# Editing a nanobody against a Lachnospiraceae SprT-like protein

The target, an SprT-like domain-containing protein from Lachnospiraceae: MKVNVLGMKYKIIIATEEEKPKLKQCDGYMDHSTKEIIVGKFEPDPTSIEDLEVYTKKVMRHEIIHAFLYESGLWNCSGNIKRWGQSEEVTDWIAIQFPKMMQAFQEAGCL

The starting nanobody, numbered sequentially along its chain: QVQLQESGGGLVQPGGSLRLSCAASGTTLGEKPVGWYRQAPGKERELVASIYRFGDTKYAESVEGRFTISRDNVKNTLYLQMNSLKPEDTAMYYCRDFRRPSWGQGTQVTVSS

Folding the sequences together gives this model.
Amino acid sequence: MKVNVLGMKYKIIIATEEEKPKLKQCDGYMDHSTKEIIVGKFEPDPTSIEDLEVYTKKVMRHEIIHAFLYESGLWNCSGNIKRWGQSEEVTDWIAIQFPKMMQAFQEAGCL
Amino acid sequence: QVQLQESGGGLVQPGGSLRLSCAASGTTLGEKPVGWYRQAPGKERELVASIYRFGDTKYAESVEGRFTISRDNVKNTLYLQMNSLKPEDTAMYYCRDFRRPSWGQGTQVTVSS
């Protein structure tokens, strides 16, 4: 599955810990060097399948947002990126970019 | 490699309490969605409670308000605090890492007068 992040194609991969060992430490991650979004594969049963589907979509959205923050240059802005949620710059960025992110979420089917 | 060990079950009277423990090795419980299941005699295994990385918890309707799922990231241990126990809570209880298909031995909870 692929999504367009500001002109860069990112590959979304649902994977096991054996396929992607970093998943031993997290439920998903974005790798900007390879342009990959990795989401951990869950093993549902009839009593957990809907909850895990909702959770998988949340993880996917979280990692897509990381890709947008990276590709827009926010990681390399002159400010301290560790506190991005409190700046007017981040707020303006979200307001400008949100329609494009919404399209990417629709293409990934994670709403 | 990844092992989950349930303990803390036992025999209790209705209205009593138990605290189940699930010790993990080979994985970090605080970074993954995990949960407690139970299987009563003659019934299918069912999800009782789950906890997600972001702190969200979910409970089966039959146990909401009586059971509390939690975890201790220092001890790498998942807990199920069971209060106001009823005979219908009698079951084998299992903890589970939702990324793996395997089940442990479980721990028996028996609620009878």

All structures and outcomes here were computed by a prediction model rather than measured, and real binding may differ.

## 1. Lys32Ser, Arg96Lys and Phe98Asn

Lys32Ser in the binder's CDR1, with Arg96Lys and Phe98Asn in CDR3, ranked worse than the starting design. The edits removed a positive charge, shortened a basic side chain and replaced an aromatic ring with an amide. Neither design could be placed reliably on the target, so no contact explains the decline. The starting design remained the parent, the best so far and the basis for the next edits.

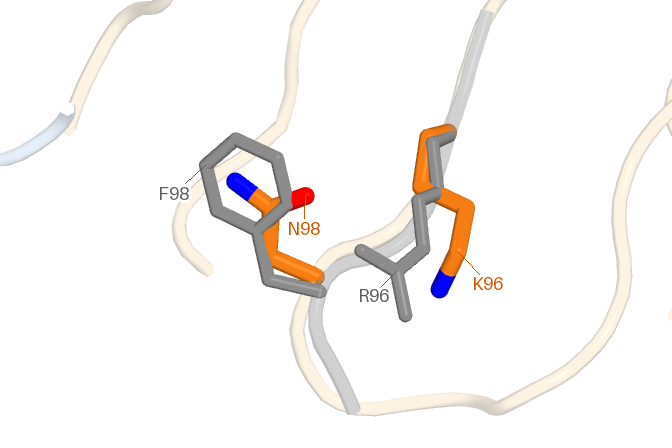
Arg96Lys and Phe98Asn, with the old binder laid onto the new pose, old side chains gray and new ones orange; target residues, blue in these close-ups, are too distant to appear. The close-ups each come from a single predicted structure, whose polar contacts are dashed; the description keeps to bonds found in a majority of the models.

## 2. Tyr52Trp and Arg96Gln

Pairing Tyr52Trp in CDR2 with Arg96Gln in CDR3 left the ranking about the same. A larger ring and a neutral amide did not resolve where the nanobody sat, and the parent was kept.

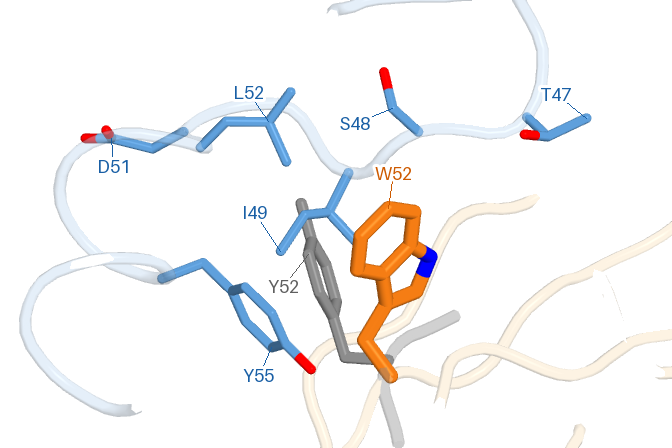
Tyr52Trp beside target Asp51, Leu52 and Tyr55.

## 3. Asp56Asn and Phe98Met

Asp56Asn in CDR2 and Phe98Met in CDR3 were together predicted to diminish binding. One neutralized an acid, and the other exchanged a rigid ring for a flexible chain. With the pose still uncertain, the cause was unclear. Neither edit was retained.

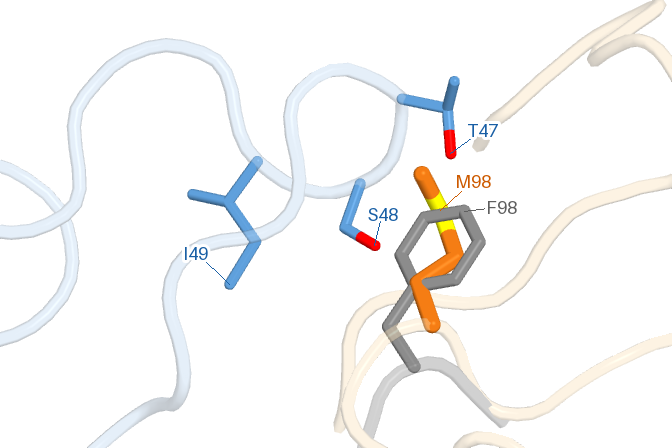
Phe98Met near target Thr47, Ser48 and Ile49, with the old binder laid onto the new pose.

## 4. Thr28Gln and Arg99Gly

The candidate carrying Thr28Gln in CDR1 and Arg99Gly in CDR3 ranked worse and was dropped. Glycine removed the arginine side chain entirely and may have loosened the loop, but there was again no dependable structure against which to check that idea.

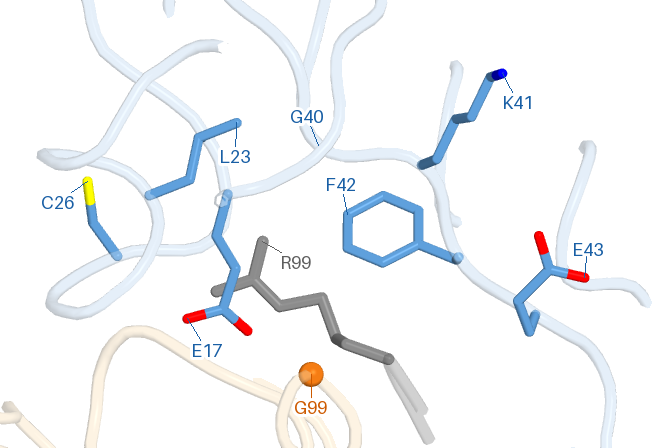
Arg99Gly near target Leu23, Cys26 and Phe42.

## 5. Arg99Gln

Arg99Gln alone, in CDR3, was predicted to boost binding. Where the parent's placement had been uncertain, this candidate had a well-defined pose. Binder Gln99 hydrogen-bonded to the backbone of target Leu23 and Cys26 and rested against target Asp27 and Phe42.

Glutamine's neutral amide can both donate and accept hydrogen bonds, which suits exposed backbone. Arginine may have been too long for this spot, and the earlier glycine had no side chain to offer. This candidate became the parent.

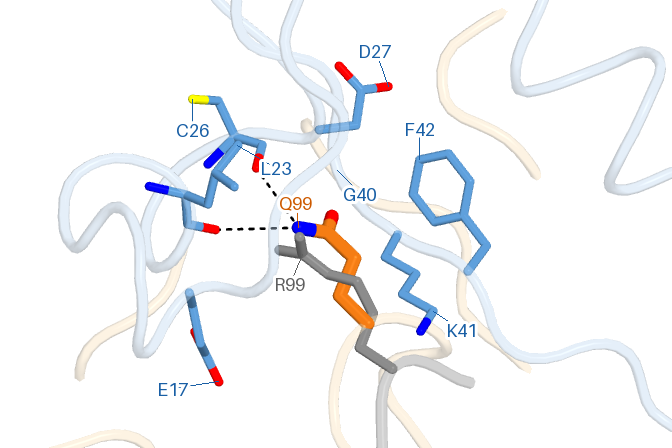
Arg99Gln among target Leu23, Cys26, Asp27 and Phe42.

## 6. Gln99Arg and Arg100Ser

Combining Gln99Arg and Arg100Ser in CDR3 gave a worse ranking, and the pose became uncertain again. The edits removed both the amide that had engaged the target's backbone and binder Arg100's salt bridge to target Glu17. Serine is too short and lacks the charge to replace that bridge. Either loss could have contributed, and the parent stood.

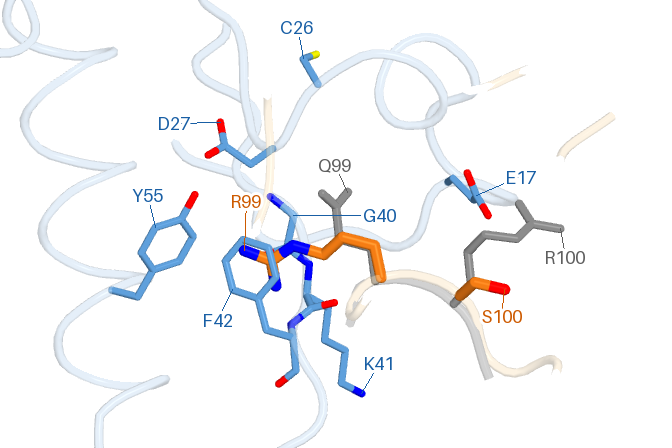
Gln99Arg and Arg100Ser near target Glu17, Cys26 and Phe42, with the candidate laid onto the parent's pose.

## 7. Arg53His and Gln99Met

Arg53His in CDR2 with Gln99Met in CDR3 was predicted to diminish binding. In the parent, binder Arg53 had formed salt bridges with target Asp27 and Asp92 and a hydrogen bond with target His62. Histidine is shorter and usually neutral, while methionine approximates glutamine's size without its amide. The candidate had no reliable pose, plausibly because of these lost polar groups, and was discarded.

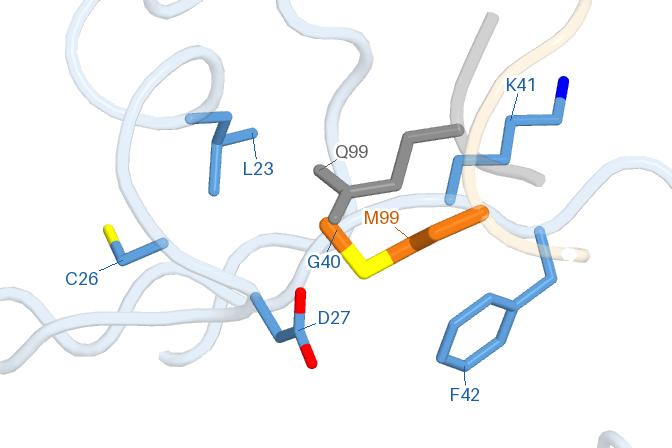
Gln99Met near target Leu23, Cys26, Asp27 and Phe42.

## 8. Gly26Leu and Arg96Lys

Gly26Leu in CDR1 and Arg96Lys in CDR3 made little difference to the ranking. Binder position 26 hydrogen-bonded to target Gln25 through its own backbone, which leucine could do as well as glycine. Binder Arg96 had only grazed target Glu43, and lysine made no lasting contact. Binder Lys32 also stopped resting on target Gln25. The parent stayed.

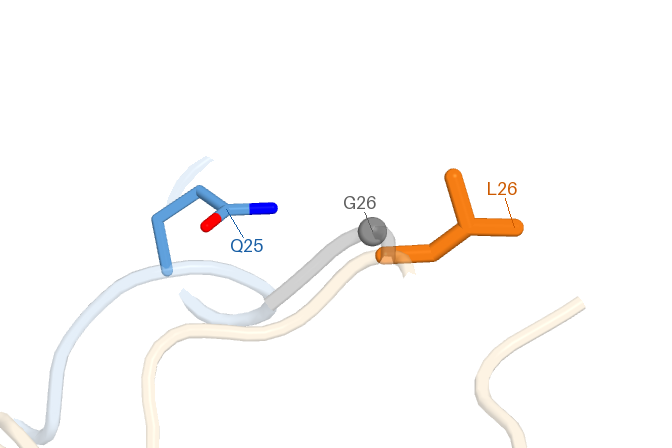
Gly26Leu next to target Gln25.

## 9. Tyr52Asn and Arg100Lys

With Tyr52Asn in CDR2 and Arg100Lys in CDR3, predicted binding was essentially unchanged. Binder Asn52 still lay against target Tyr55, and binder Lys100 preserved the salt bridge to target Glu17, suggesting that either basic residue could serve there.

Elsewhere, binder Lys32 let go of target Leu23, Lys24 and Gln25, while binder Arg53 gained a salt bridge to target Glu63. Such shifts may have offset each other. The edits were not carried forward.

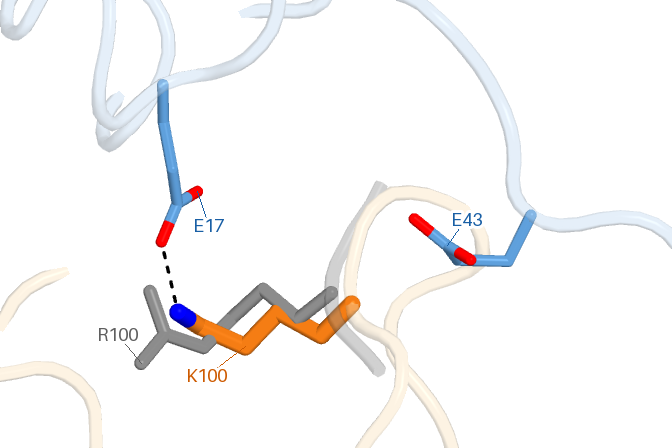
Arg100Lys with target Glu17 and Glu43.

## 10. Thr28Ile and Gln99Arg

Thr28Ile in CDR1 together with Gln99Arg in CDR3 ranked far worse. Isoleucine lacked the hydroxyl with which binder Thr28 could hydrogen-bond to target Gln25, and arginine replaced the amide that had held the target's backbone. No trustworthy pose remained, as in the other candidates that gave up Gln99, although the edit at 28 may have added to the damage. The parent was retained.

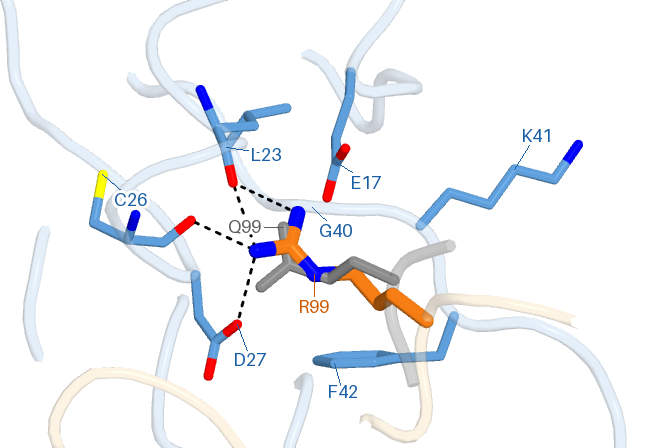
Gln99Arg near target Leu23, Cys26, Asp27 and Phe42.

## 11. Arg53Lys, Lys58Arg and Phe98Leu

Arg53Lys and Lys58Arg in CDR2, with Phe98Leu in CDR3, ranked better. Binder Lys53 leaned on target Tyr55, giving up arginine's links to target Asp27, His62 and Asp92. Binder Arg58 kept the salt bridge that lysine had made with target Asp51. Binder Leu98 gained nonpolar contact with target Leu52, and its backbone hydrogen bond moved from target Glu43 to Asp45.

CDR1 shifted too: binder Lys32 now paired with target Asp27, and binder Pro33 reached target Leu52. Closer packing around that leucine may have helped, but no edit could be credited alone. All three passed into the new parent.

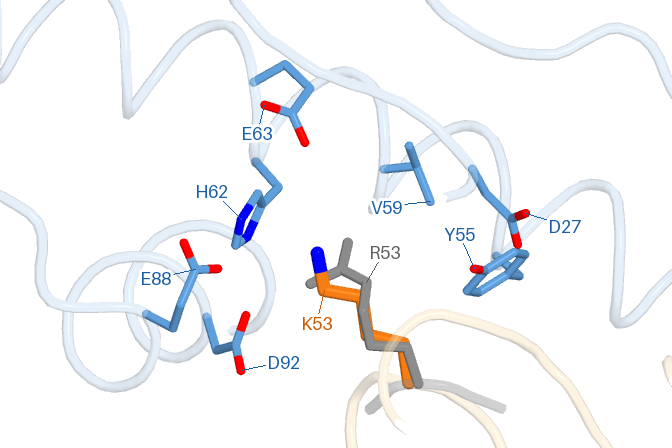
Arg53Lys amid target Asp27, Tyr55, His62 and Asp92.

## 12. Pro33Leu and Leu98Phe

Pro33Leu in CDR1 and the reversion Leu98Phe in CDR3 were jointly predicted to boost binding. Binder Pro33 had lain against target Leu52 and Tyr55. Leucine kept the Tyr55 contact and added hydrogen bonds from its own backbone to target Asp27 and Tyr55. Unlike proline, leucine has a backbone NH to donate, which may have helped seat the loop.

Binder Phe98 maintained contact with target Leu52 and returned its backbone bond to target Glu43. Binder Glu31 also regained a backbone pairing with target Asp27, though binder Phe54 lost touch with target Ile96. The candidate took over as parent.

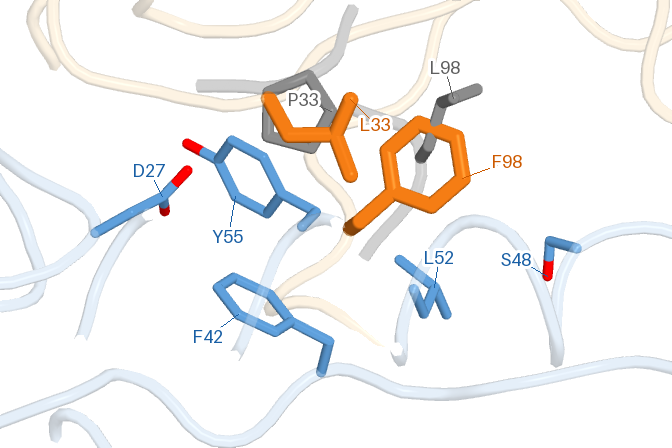
Pro33Leu and Leu98Phe with target Asp27, Phe42, Leu52 and Tyr55.

## 13. Tyr52Trp and Arg96Phe

Tyr52Trp in CDR2 plus Arg96Phe in CDR3 ranked about level with the parent. Binder Trp52 extended its packing to target Val54 but lacked tyrosine's hydrogen bonds to target Asp51. Binder Arg96 had by now acquired a salt bridge to target Asp45 and a hydrogen bond to the backbone of target Glu43, and phenylalanine replaced neither.

Binder framework residues Tyr37 and Leu47 lost contacts as well. New packing, including binder Phe98 against target Phe42, may have compensated. The parent was kept.

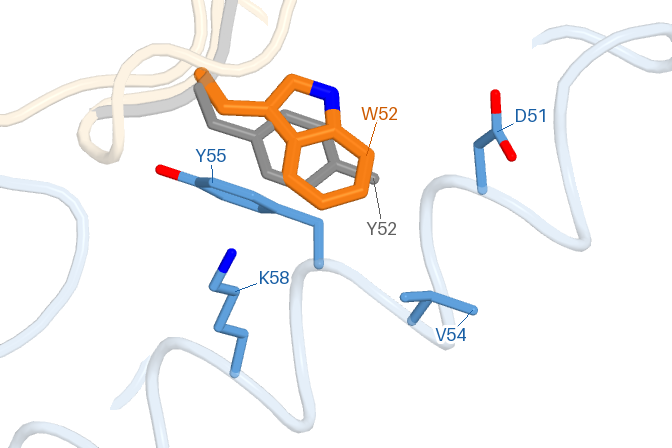
Tyr52Trp against target Asp51, Val54, Tyr55 and Lys58.

## 14. Lys53Arg and Phe54Asp

The neighboring CDR2 edits Lys53Arg and Phe54Asp improved the ranking. Binder Lys53 had touched only target Tyr55. Arginine also lay along target Val59 and His62, hydrogen-bonded to the backbone of target Gly28 and formed a salt bridge with target Glu63.

Binder Phe54 had spread across target Tyr55, Lys58, Val59, His62 and Asp92. The smaller aspartate instead paired with target Lys58 and touched target Ile96. Removing the ring may have freed room for arginine, so the edits possibly worked together. Both were carried into the new parent.

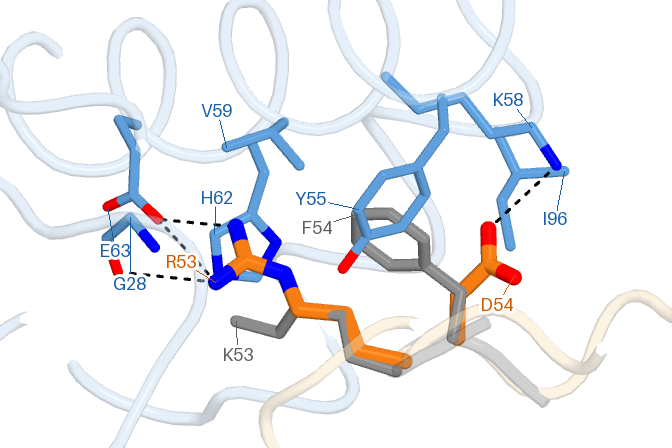
Lys53Arg and Phe54Asp with target Gly28, Tyr55, Lys58, His62 and Glu63.

## 15. Lys32Ile and Asp54Trp

Lys32Ile in CDR1 with Asp54Trp in CDR2 was predicted to diminish binding. Binder Ile32 still touched target Cys26 and Asp27 but lost lysine's salt bridge to Asp27 and its hydrogen bonds to the backbone of target Leu23 and Lys24.

Binder Trp54 covered target Tyr55, Lys58, Val59 and Asp92, at the cost of the salt bridge to Lys58, and binder Arg53 lost contact with Val59. Nonpolar bulk appeared to be a poor substitute for these charge pairs, though the edits' separate effects were unknown. The parent remained.

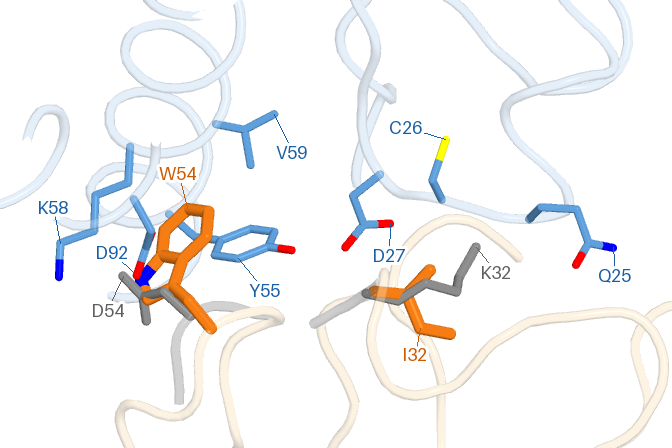
Lys32Ile and Asp54Trp with target Cys26, Asp27, Tyr55 and Lys58.

## 16. Arg100Tyr

The single CDR3 edit Arg100Tyr ranked worse and was not kept. Tyrosine rested against target Glu17 but could not reproduce arginine's salt bridge. Farther away, binder Lys32 lost its bridge to target Asp27, and binder Tyr37 and Leu47 lost hydrogen bonds to target Ser48 and Thr47. Since lysine had been tolerated at binder position 100, positive charge was probably what mattered.

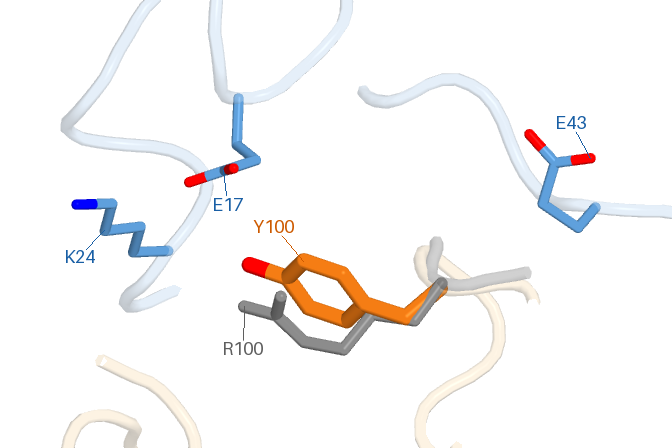
Arg100Tyr near target Glu17, Lys24 and Glu43.

## The resulting design and what this target wants

The best design was candidate 14, which ranked far better than the start and had a confidently predicted interface. Its net edits were Pro33Leu, Phe54Asp, Lys58Arg and Arg99Gln.

Final sequence: QVQLQESGGGLVQPGGSLRLSCAASGTTLGEKLVGWYRQAPGKERELVASIYRDGDTRYAESVEGRFTISRDNVKNTLYLQMNSLKPEDTAMYYCRDFQRPSWGQGTQVTVSS

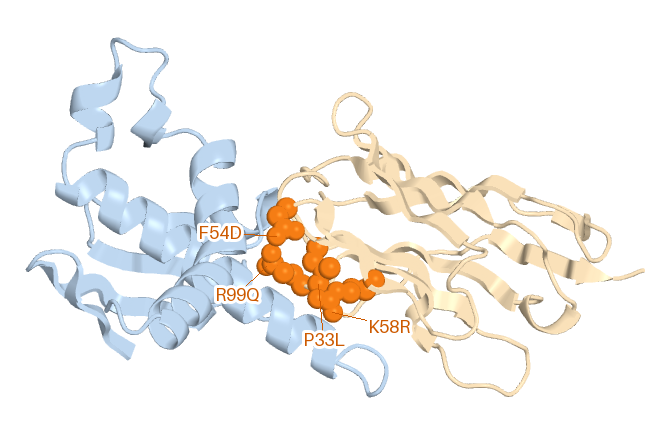
The whole final complex, with the target pale blue, the binder pale orange and side chains that differ from the start as orange spheres.

The predictions most clearly favored glutamine at binder position 99, with its amide against the backbone of target Leu23 and Cys26. They also favored a positive charge at binder position 100, facing target Glu17. These preferences were supported by single edits.

Combined edits suggested further matching of charges: binder Lys32 with target Asp27, binder Arg53 with target Glu63, binder Asp54 with target Lys58, and a basic residue at binder position 58 with target Asp51. The models also favored leucine at binder position 33, with its backbone free to hydrogen-bond, and a nonpolar side chain at binder position 98 against target Leu52. Binder positions 26, 52 and 96 appeared more forgiving.

The predictions argued against replacing Gln99, removing the charge at position 100, or trading the binder's salt bridges at 32 and 54 together for hydrophobic bulk. Overall, they favored a binder that met this target's charged side chains and exposed backbone with complementary polar groups, while packing against its Leu52 and Tyr55.